Mutating a nanobody against holo-[acyl-carrier-protein] synthase

The target is holo-[acyl-carrier-protein] synthase from an unclassified member of candidate division Zixibacteria, an enzyme of the family that attaches the phosphopantetheine arm to acyl carrier protein. The site is mostly helical, bordered by a strand and loops, and combines aromatic side chains with many lysines and a few acidic groups. All structures and outcomes here are model predictions, not experimental results.

Target sequence: MNLGLGVDIVSVPRIRKALKNNKFKNKIFTPREISYCQKRKNPEIYFAARFAAKEAVKKALAGKLKKIDWKEVEVAHNRDSSPKINLDSKVKKKLKNPKILITLSHTHEFAVAVAYLIKT

Starting nanobody: DVQLVESGGGSVQAGGSLRLSCAASGRDFVLPSAAWFRQAPGKEREFVVAIRWIYGSTSYADSVKGRFTISVDNAKDTVYLQMNSLKPEDTAVYYCAASDQLLRRGEEYDYWGLGTQVTVSS

Co-folded model of the target and the binder:
Amino acid sequence: MNLGLGVDIVSVPRIRKALKNNKFKNKIFTPREISYCQKRKNPEIYFAARFAAKEAVKKALAGKLKKIDWKEVEVAHNRDSSPKINLDSKVKKKLKNPKILITLSHTHEFAVAVAYLIKT
Amino acid sequence: DVQLVESGGGSVQAGGSLRLSCAASGRDFVLPSAAWFRQAPGKEREFVVAIRWIYGSTSYADSVKGRFTISVDNAKDTVYLQMNSLKPEDTAVYYCAASDQLLRRGEEYDYWGLGTQVTVSS
């Protein structure tokens, strides 16, 4: 049984400040994530949630892989609009196609993500 | 490719201050984790201070708490170390370290500068 749990909480204002640096935005987020977040009324909240999600997933996988790049973990959505995680193909192969559950929540001040790794 | 270049070292009398800078360069570099380490002659390199600026969290070695302050200018990709109330025991080569990942306890920094000398006279 391979289980992993990760949580991360991040300041929305700190993410807003960081997003002024385009190198930060483009290094951390995929083009699809950027497009999704920028369509929202308060993009910084959605960027913060994705940042927290990526870190939560990386923490849940820490016992399995030493390093996972930011864009190798992509936040996407199921048809019902619930969040899901897309992993880079090399990461998926190394981990033998792991199943990752993700949930997100936020206020105007903070975004939080919980990631749960299960092998099925 | 990431390069870290330290500056601001030099000689100062005990009780004095110095400000070290560490400029980071690289097309795809960001600076979520940064730290300063130091190494005195004949001693092992030791931790001084770390910052994970996106969280606003800092961690200082006990020997420098209250005297040293780390900060980051994200727009300039630069890390600073303000050193006040300097003591002869602070004499060392100071190294900047950074990672483009949020490092957890015990994890290694990916990038290191070549160091800058700080000398504190009695």
């Amino acid at each position: 049984m391979n289980l992993g749990l990760g949580v991360d909480i991040v300041s929305v204002p700190r993410i807003r400040k960081a997003l002024k640096n385009n190198k930060f935005k483009n290094k951390i987020f995929t083009p699809r994530e950027i497009s999704y977040c920028q369509k929202r009324k308060n993009p910084e909240i959605y960027f913060a949630a994705r940042f927290a999600a990526k870190e939560a997933v990386k923490k849940a996988l820490a016992g399995k892989l030493k390093k996972i790049d930011w864009k190798e973990v992509e936040v996407a959505h199921n048809r019902d609009s619930s969040p899901k995680i897309n992993l880079d193909s090399k990461v998926k192969k190394k981990l033998k196609n792991p199943k990752i559950l993700i949930t997100l929540s936020h206020t105007h001040e903070f975004a939080v993500a919980v990631a749960y790794l299960i092998k099925t | 490719d990431v390069q870290l270049v330290e500056s601001g070292g030099g000689s100062v009398q005990a009780g004095g201050s110095l400000r070290l800078s560490c400029a980071a360069s690289g097309r795809d570099f960001v600076l979520p984790s940064a730290a300063w380490f130091r190494q005195a002659p004949g001693k092992e390199r030791e931790f001084v201070v770390a910052i994970r600026w996106i969280y606003g969290s800092t961690s200082y070695a006990d020997s420098v708490k209250g005297r040293f302050t780390i900060s980051v200018d994200n727009a300039k990709d630069t890390v600073y170390l303000q050193m006040n109330s300097l003591k002869p025991e602070d004499t060392a080569v100071y190294y900047c370290a950074a990672s483009d990942q949020l490092l957890r306890r015990g994890e290694e920094y990916d990038y290191w500068g070549l160091g800058t000398q700080v000398t504190v006279s009695s």

Numbering is sequential along each chain and follows no antibody scheme. The binder's CDR1 lies against the target's Phe24 and Lys27, its CDR2 reaches toward Asp8, Arg14 and Phe51, and its CDR3 sits by Glu55, Lys58 and Trp70. Each trial mutates the working design, meaning the best binder so far, and is compared with it.

Trial 1. Following substitution of phenylalanine for Ile54, arginine for Tyr55 and valine for Asp100, predicted binding is greatly reduced. In CDR2, Ile54 originally rests against the target's Arg14, Ile15, Phe24 and Phe51, while Tyr55 hydrogen-bonds to the target's Asp8. In CDR3, Asp100 forms a salt bridge with the target's Lys27, which valine cannot do. The mutant has no reliable placement, so we cannot read its contacts or single out a cause. The starting nanobody remains the working design.

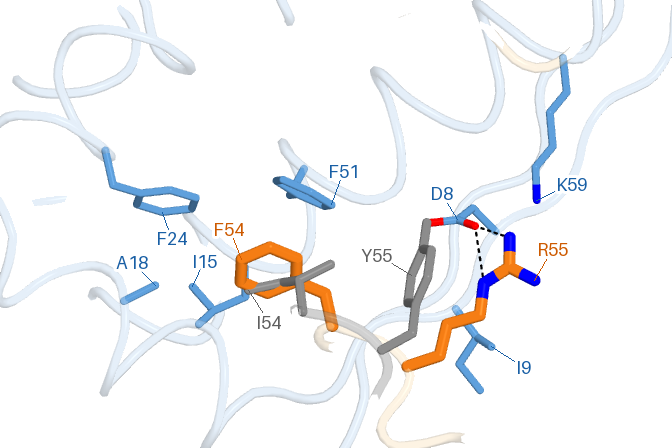
Phenylalanine in place of Ile54 and arginine in place of Tyr55 near the target's Asp8, Ile15, Phe24 and Phe51, with old side chains gray, new ones orange and target residues blue. Each close-up shows one of several predicted models, with close polar atoms joined by dashes; some don't hold up in repeat predictions, and the text doesn't count them.

Trial 2. Putting lysine in place of Tyr55, glutamate in place of Asp100 and alanine in place of Leu102 makes the modelled binder stick much less tightly. Lys55 forms a salt bridge with the target's Asp8 and hydrogen-bonds to its Ile9 backbone, but gives up the ring's packing against Asp8 and Val10. Glu100 keeps the Lys27 bridge. In CDR3, Leu102 reaches the target's Phe51, Glu55 and Trp70, whereas alanine reaches only Trp70, and the binder's Gln101 loses its hydrogen bond to the target's Lys58. Lost packing probably outweighs the new charge pair, and nothing carries forward.

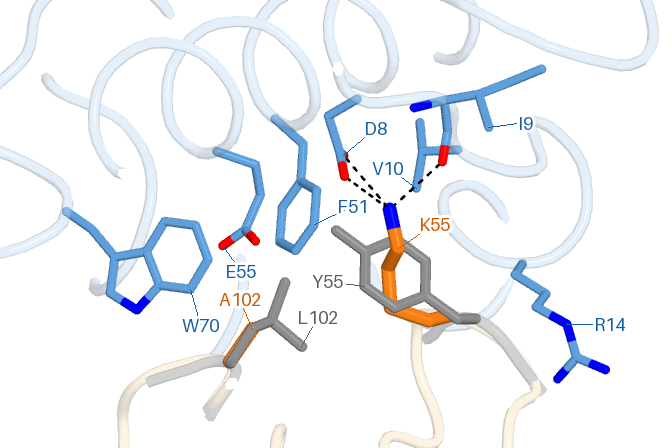
Lysine in place of Tyr55 and alanine in place of Leu102, with the target's Asp8, Val10, Phe51, Glu55 and Trp70.

Trial 3. As for leucine in place of Gly26, glutamate in place of Asp100 and isoleucine in place of Leu102, the binder is predicted to end up binding better. Leu26, in CDR1, makes no lasting contact. Glu100 keeps both the bridge to the target's Lys27 and the backbone hydrogen bond to Trp70, despite lying near the like-charged Asp69. Ile102 holds the target's Glu55 and Trp70, while the binder's Tyr55 picks up Phe51. The credit cannot be divided, and all three mutations enter the working design.

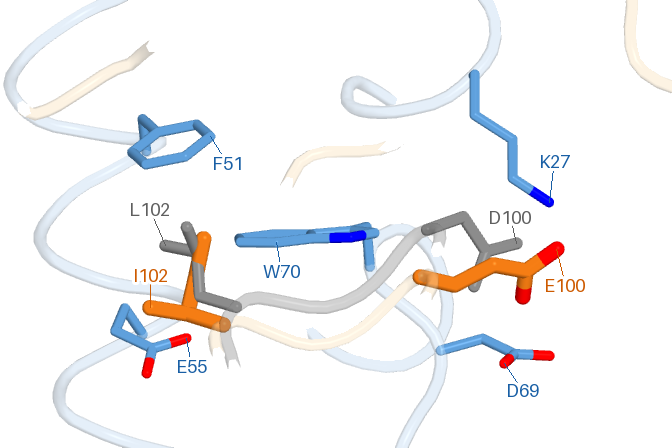
Isoleucine in place of Leu102 and glutamate in place of Asp100, with the target's Lys27, Phe51, Glu55, Asp69 and Trp70.

Trial 4. With lysine in place of Tyr55 and phenylalanine in place of Ile102, predicted binding falls sharply. Phe102 keeps the target's Glu55 and Trp70 and adds a backbone hydrogen bond to Lys58, though the binder's Gln101 loses its own bond there. Lys55 again pairs with the target's Asp8, but sheds the tyrosine's packing and comes near the positive Lys59. Taken with trial 2, this suggests that a salt bridge is a poor exchange for the ring. Neither mutation is kept.

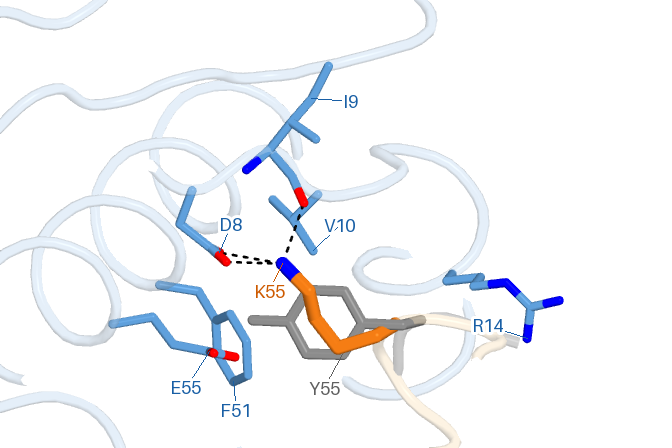
Lysine in place of Tyr55, with the target's Asp8, Ile9, Val10 and Phe51.

Trial 5. Put simply, leucine in place of both Pro32 and Ala34 should make this binder stick more tightly, according to the model. Both positions are in CDR1. Proline only grazes the target's Trp70, whereas Leu32 settles against both Trp70 and Phe51, a natural setting for an aliphatic side chain. The binder's Tyr55 gives up Phe51, and position 34 has no persistent target contact before or after. Leu32 is the likelier contributor, although it is not tested alone. Both leucines join the working design.

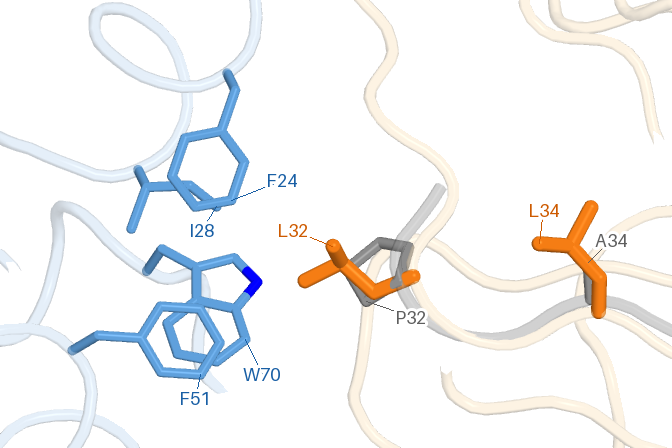
Leucine in place of Pro32 and Ala34, with the target's Phe24, Ile28, Phe51 and Trp70.

Trial 6. As for proline in place of Leu32, aspartate in place of Glu100 and leucine in place of Ile102, all returns to starting residues, the modelled binder ends up binding worse. Pro32 surrenders the target's Phe51 and merely brushes Trp70. Asp100 pairs with the target's Lys67 instead of Lys27 and lies near Asp69. Leu102 covers Phe51, Glu55 and Trp70, just as isoleucine does in the working design, so I suspect the other two mutations. The working design stands.

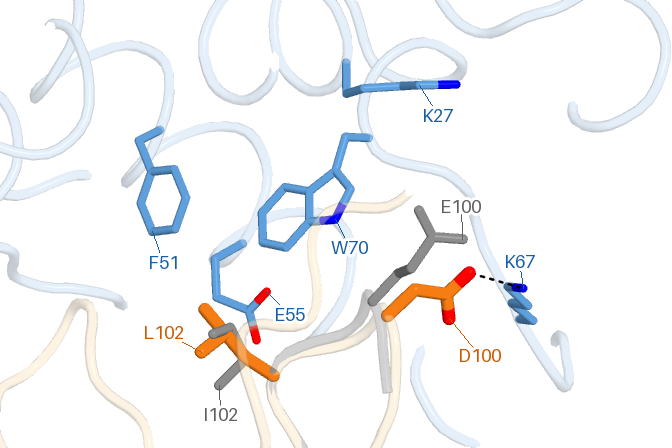
Leucine in place of Ile102 and aspartate in place of Glu100, with the target's Lys27, Phe51, Glu55, Lys67 and Trp70.

Trial 7. Following the introduction of glutamate in place of Val30, valine in place of Glu100 and tyrosine in place of Arg104, computed binding is much weaker. Val30 in CDR1 nestles against the target's Lys23, Phe24 and Lys27, but glutamate only skims Asn21 and Phe24. Val100 loses both the Lys27 bridge and the Trp70 backbone bond. Tyr104 in CDR3 gains packing against the target's Lys59 and Ala62, which apparently cannot compensate. The set is dropped.

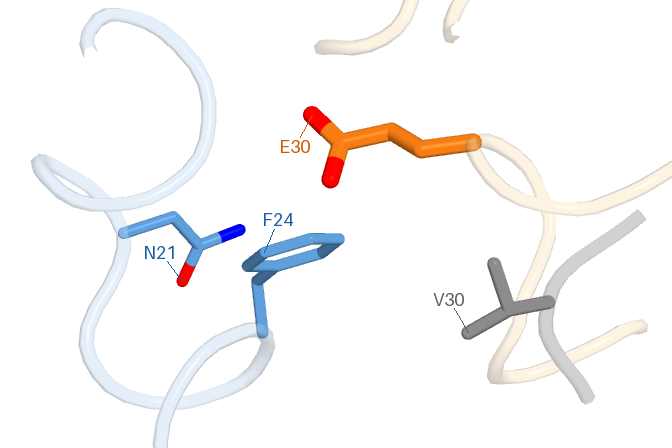
Glutamate in place of Val30 near the target's Asn21 and Phe24, with the old binder superimposed on the new pose.

Trial 8. Aspartate in place of Glu100 and alanine in place of Ile102 are predicted to make the binder stick far less tightly. Asp100 trades the target's Lys27 for Lys67 and loses the Trp70 backbone bond, while Ala102 holds nothing steadily. The binder shifts, its Leu31 moving onto the target's Phe24, Ile28 and Phe51 as its Val30 and Leu32 lose contacts. Shortening both CDR3 side chains seems to remove an anchor, and neither change is kept.

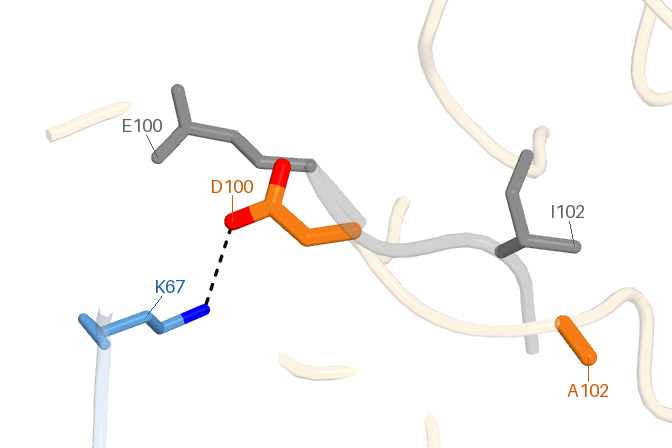
Alanine in place of Ile102 and aspartate in place of Glu100 with the target's Lys67, the old binder overlaid on the new pose.

Trial 9. As for aspartate in place of Ile54 and tryptophan in place of Glu108, the binder ends up with much worse predicted binding. Ile54 sits among the target's Ile15, Phe24 and Phe51, a greasy patch where a carboxylate would be costly to bury. Asp54 leaves it and only grazes Arg14, and the binder's Tyr55 loses its packing against the target's Asp8 and Val10. Position 108 in CDR3 hardly engages the target either way, which points toward position 54. Both mutations are discarded.

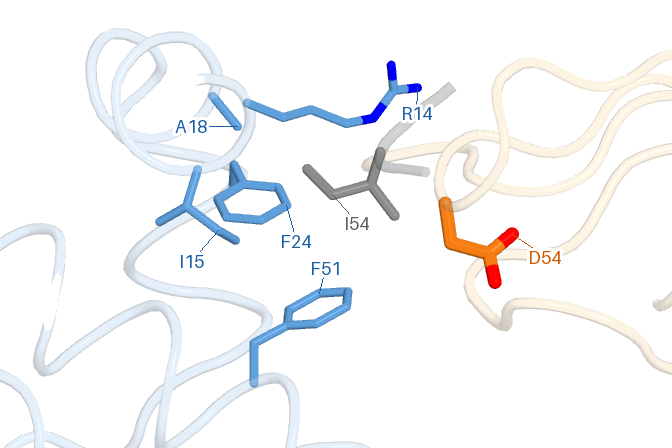
Aspartate in place of Ile54, with the target's Arg14, Ile15, Phe24 and Phe51.

Trial 10. With glutamate in place of Gln101 and aspartate in place of Gly106, both in CDR3, modelled binding is greatly reduced. Gln101 hydrogen-bonds to the target's Lys58 and Ile68 backbone. Glutamate, which lacks the amide's hydrogen-bond donor, loses both and only brushes Lys66. Position 106 stays out of steady contact. The pose moves, and the binder's Val30 and Leu32 lose packing, so nearby lysines evidently do not guarantee that acids will help. The working design is unchanged.

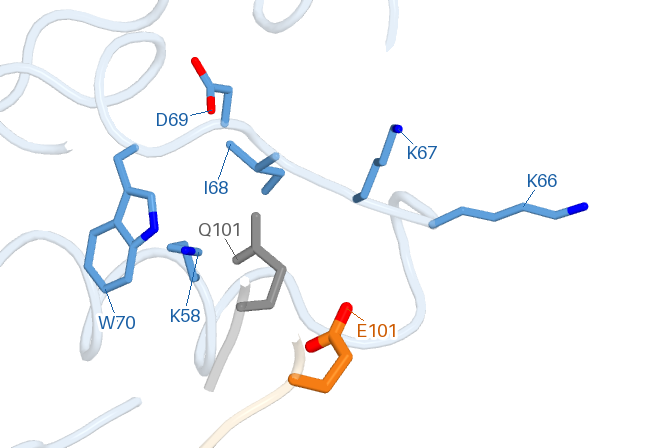
Glutamate in place of Gln101, with the target's Lys58, Lys66, Lys67 and Ile68.

Trial 11. Put simply, leucine in place of Ile102 and glycine in place of Arg104 leave the modelled binder sticking about as tightly as before. Leucine reproduces isoleucine's contacts with the target's Phe51, Glu55 and Trp70, and glycine forfeits only glancing contact with Lys59 and Ala62. The two aliphatic residues look interchangeable at 102, and Arg104 seems to contribute little. The working design retains Ile102 and Arg104.

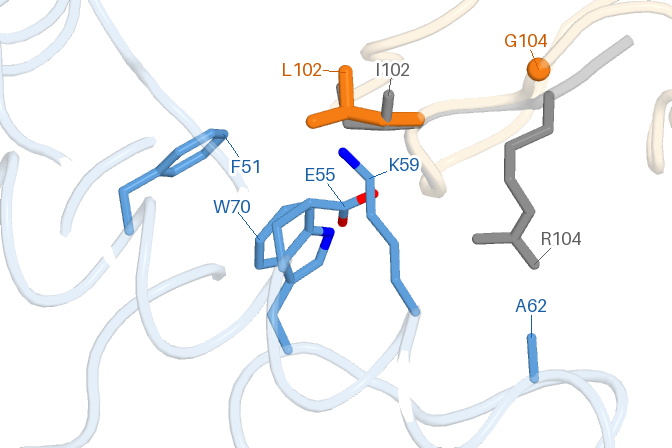
Leucine in place of Ile102 and glycine in place of Arg104, with the target's Phe51, Glu55, Lys59, Ala62 and Trp70.

Trial 12. As for asparagine in place of Asp28, threonine in place of Val30 and glutamine in place of Leu32, the binder is expected to bind far worse. Asn28 loses a backbone hydrogen bond to the target's Lys27. Thr30 keeps the target's Lys23 and Lys27 but releases Phe24, and Gln32 keeps Trp70 but releases Phe51. Both newly polar side chains abandon a phenylalanine, suggesting that this face of CDR1 needs to be hydrophobic. None is retained.

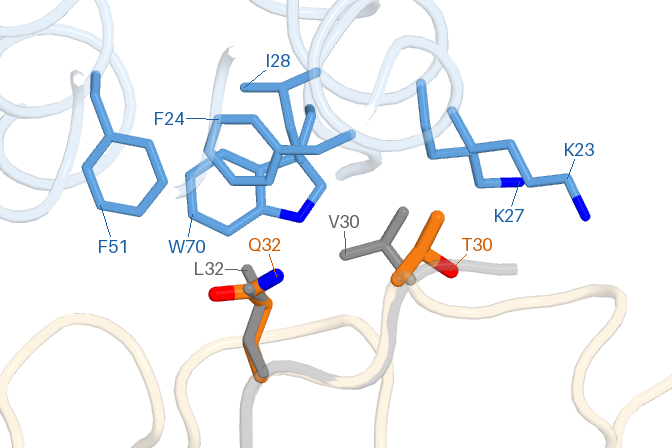
Threonine in place of Val30 and glutamine in place of Leu32, with the target's Lys23, Phe24, Lys27, Phe51 and Trp70.

Trial 13. Following a return to glycine in place of Leu26, with glutamate in place of Arg105 in CDR3, predicted binding is enhanced. Neither position makes steady contact before or after, so the contacts do not explain the result. Less positive charge near a lysine-rich target might help, as might glycine's backbone freedom, but these are guesses. Both mutations pass into the working design.

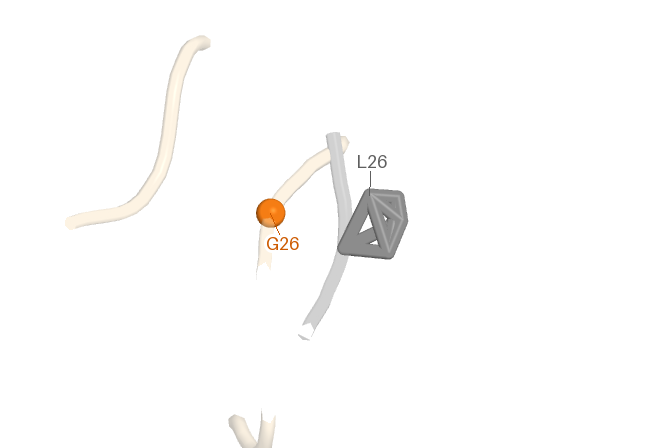
Glycine in place of Leu26, with no target residue near enough to draw.

Trial 14. Aspartate in place of Glu100 and alanine in place of Ile102, tried on this updated design, make it stick much less tightly in the model. This time Asp100 preserves the bridge to the target's Lys27 and the backbone bond to Trp70. Ala102 touches Trp70 but loses Glu55, and the binder's Leu32 slips from the target's Phe51 to Phe24. Since the bridge survives, the small side chain at 102 is the stronger suspect. The pair is set aside.

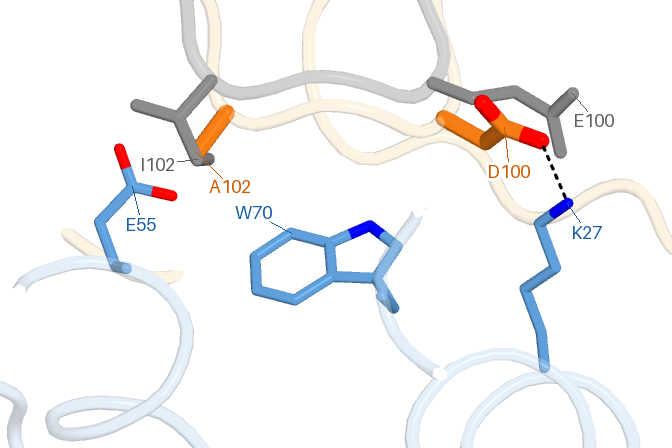
Aspartate in place of Glu100 and alanine in place of Ile102, with the target's Lys27, Glu55 and Trp70.

Trial 15. As for glutamate in place of Phe29 and aspartate in place of Trp53, computed binding ends up far worse. In CDR2, Asp53 retains the backbone hydrogen bond to the target's Arg14 but cannot replace the indole's packing against Ala18 and Phe24. That loss is a plausible cause. Position 29 scarcely touches the target in either form, though its phenylalanine may support CDR1 from within. Neither mutation carries forward.

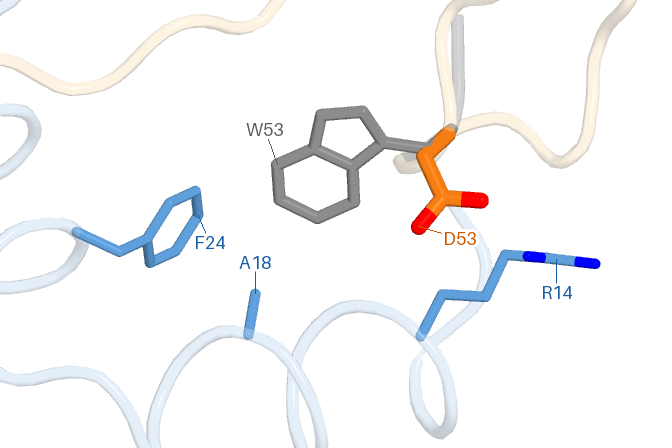
Aspartate in place of Trp53, with the target's Arg14, Ala18 and Phe24.

Trial 16. With isoleucine in place of Phe29 and alanine in place of Gly56, predicted binding drops steeply. Ile29 has no stable contact, and Ala56 in CDR2 presses against the target's Arg14, which glycine only grazes. The binder repositions, its Arg52 gaining a salt bridge to the target's Glu55 while its Asp28 and Val30 let go of Lys27. Either mutation could be altering a loop's shape, and the working design keeps both original residues.

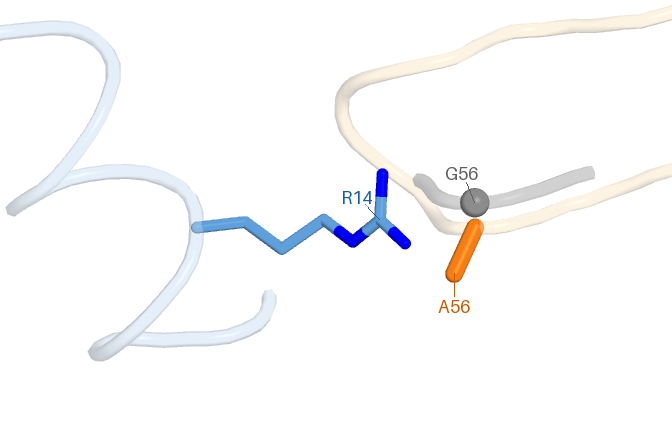
Alanine in place of Gly56 beside the target's Arg14.

Trial 17. Phenylalanine in place of Leu32 and proline in place of Ile102 are predicted to loosen binding greatly. Both original side chains lean on the target's Trp70, with Leu32 also reaching Phe51 and Ile102 reaching Glu55. The mutant cannot be placed with confidence, so crowding by the ring or distortion of CDR3 by proline remains conjecture. Neither is adopted.

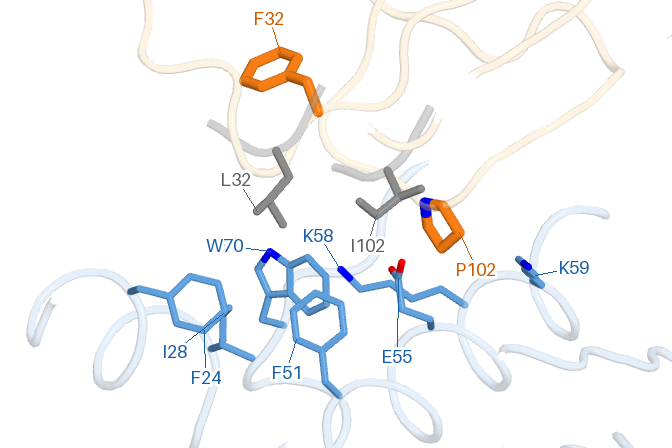
Proline in place of Ile102 and phenylalanine in place of Leu32, with the target's Phe24, Phe51, Glu55 and Trp70.

The best design overall comes from trial 13. It differs from the start by Leu32, Leu34, Glu100, Ile102 and Glu105, and is predicted to bind far better, with a confidently modelled interface.

Final nanobody: DVQLVESGGGSVQAGGSLRLSCAASGRDFVLLSLAWFRQAPGKEREFVVAIRWIYGSTSYADSVKGRFTISVDNAKDTVYLQMNSLKPEDTAVYYCAASEQILREGEEYDYWGLGTQVTVSS

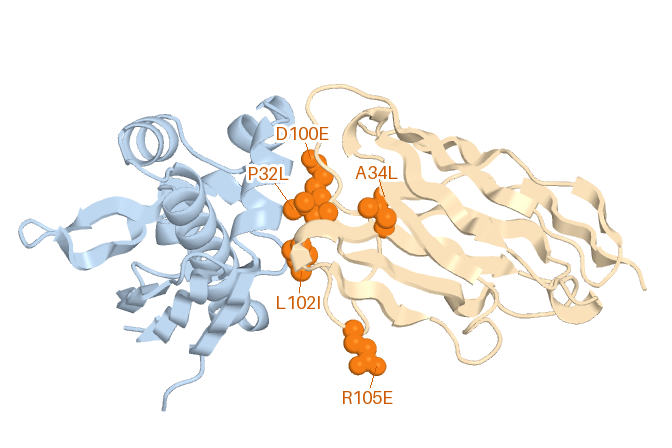
The whole final complex, with the target pale blue, the binder pale orange and side chains that differ from the start as orange spheres.

For this target, the predictions favor hydrophobic coverage of its Phe24, Phe51 and Trp70. The binder supplies this with medium-sized aliphatic side chains: valine at 30, leucine at 32, isoleucine at 54, and isoleucine or leucine at 102. They also favor keeping the binder's aromatic Trp53 against the target's Ala18 and Phe24, and its Tyr55 against Asp8 and Val10.

Around that core, the favored designs pair an acid at 100, probably best as glutamate, with the target's Lys27, and the neutral amide of Gln101 with Lys58 and the Ile68 backbone. The binder's Asp77 and Asp110, never varied, form salt bridges with the target's Lys23 and Lys67.

The predictions disfavor designs with polar or charged replacements at 30, 32, 53 or 54, a basic residue at 55, an acid at 101, or alanine at 102, and they give no support to replacing Phe29. Every trial combines mutations, so these preferences are inferences, but trading existing packing for added charge repeatedly fares badly in the models.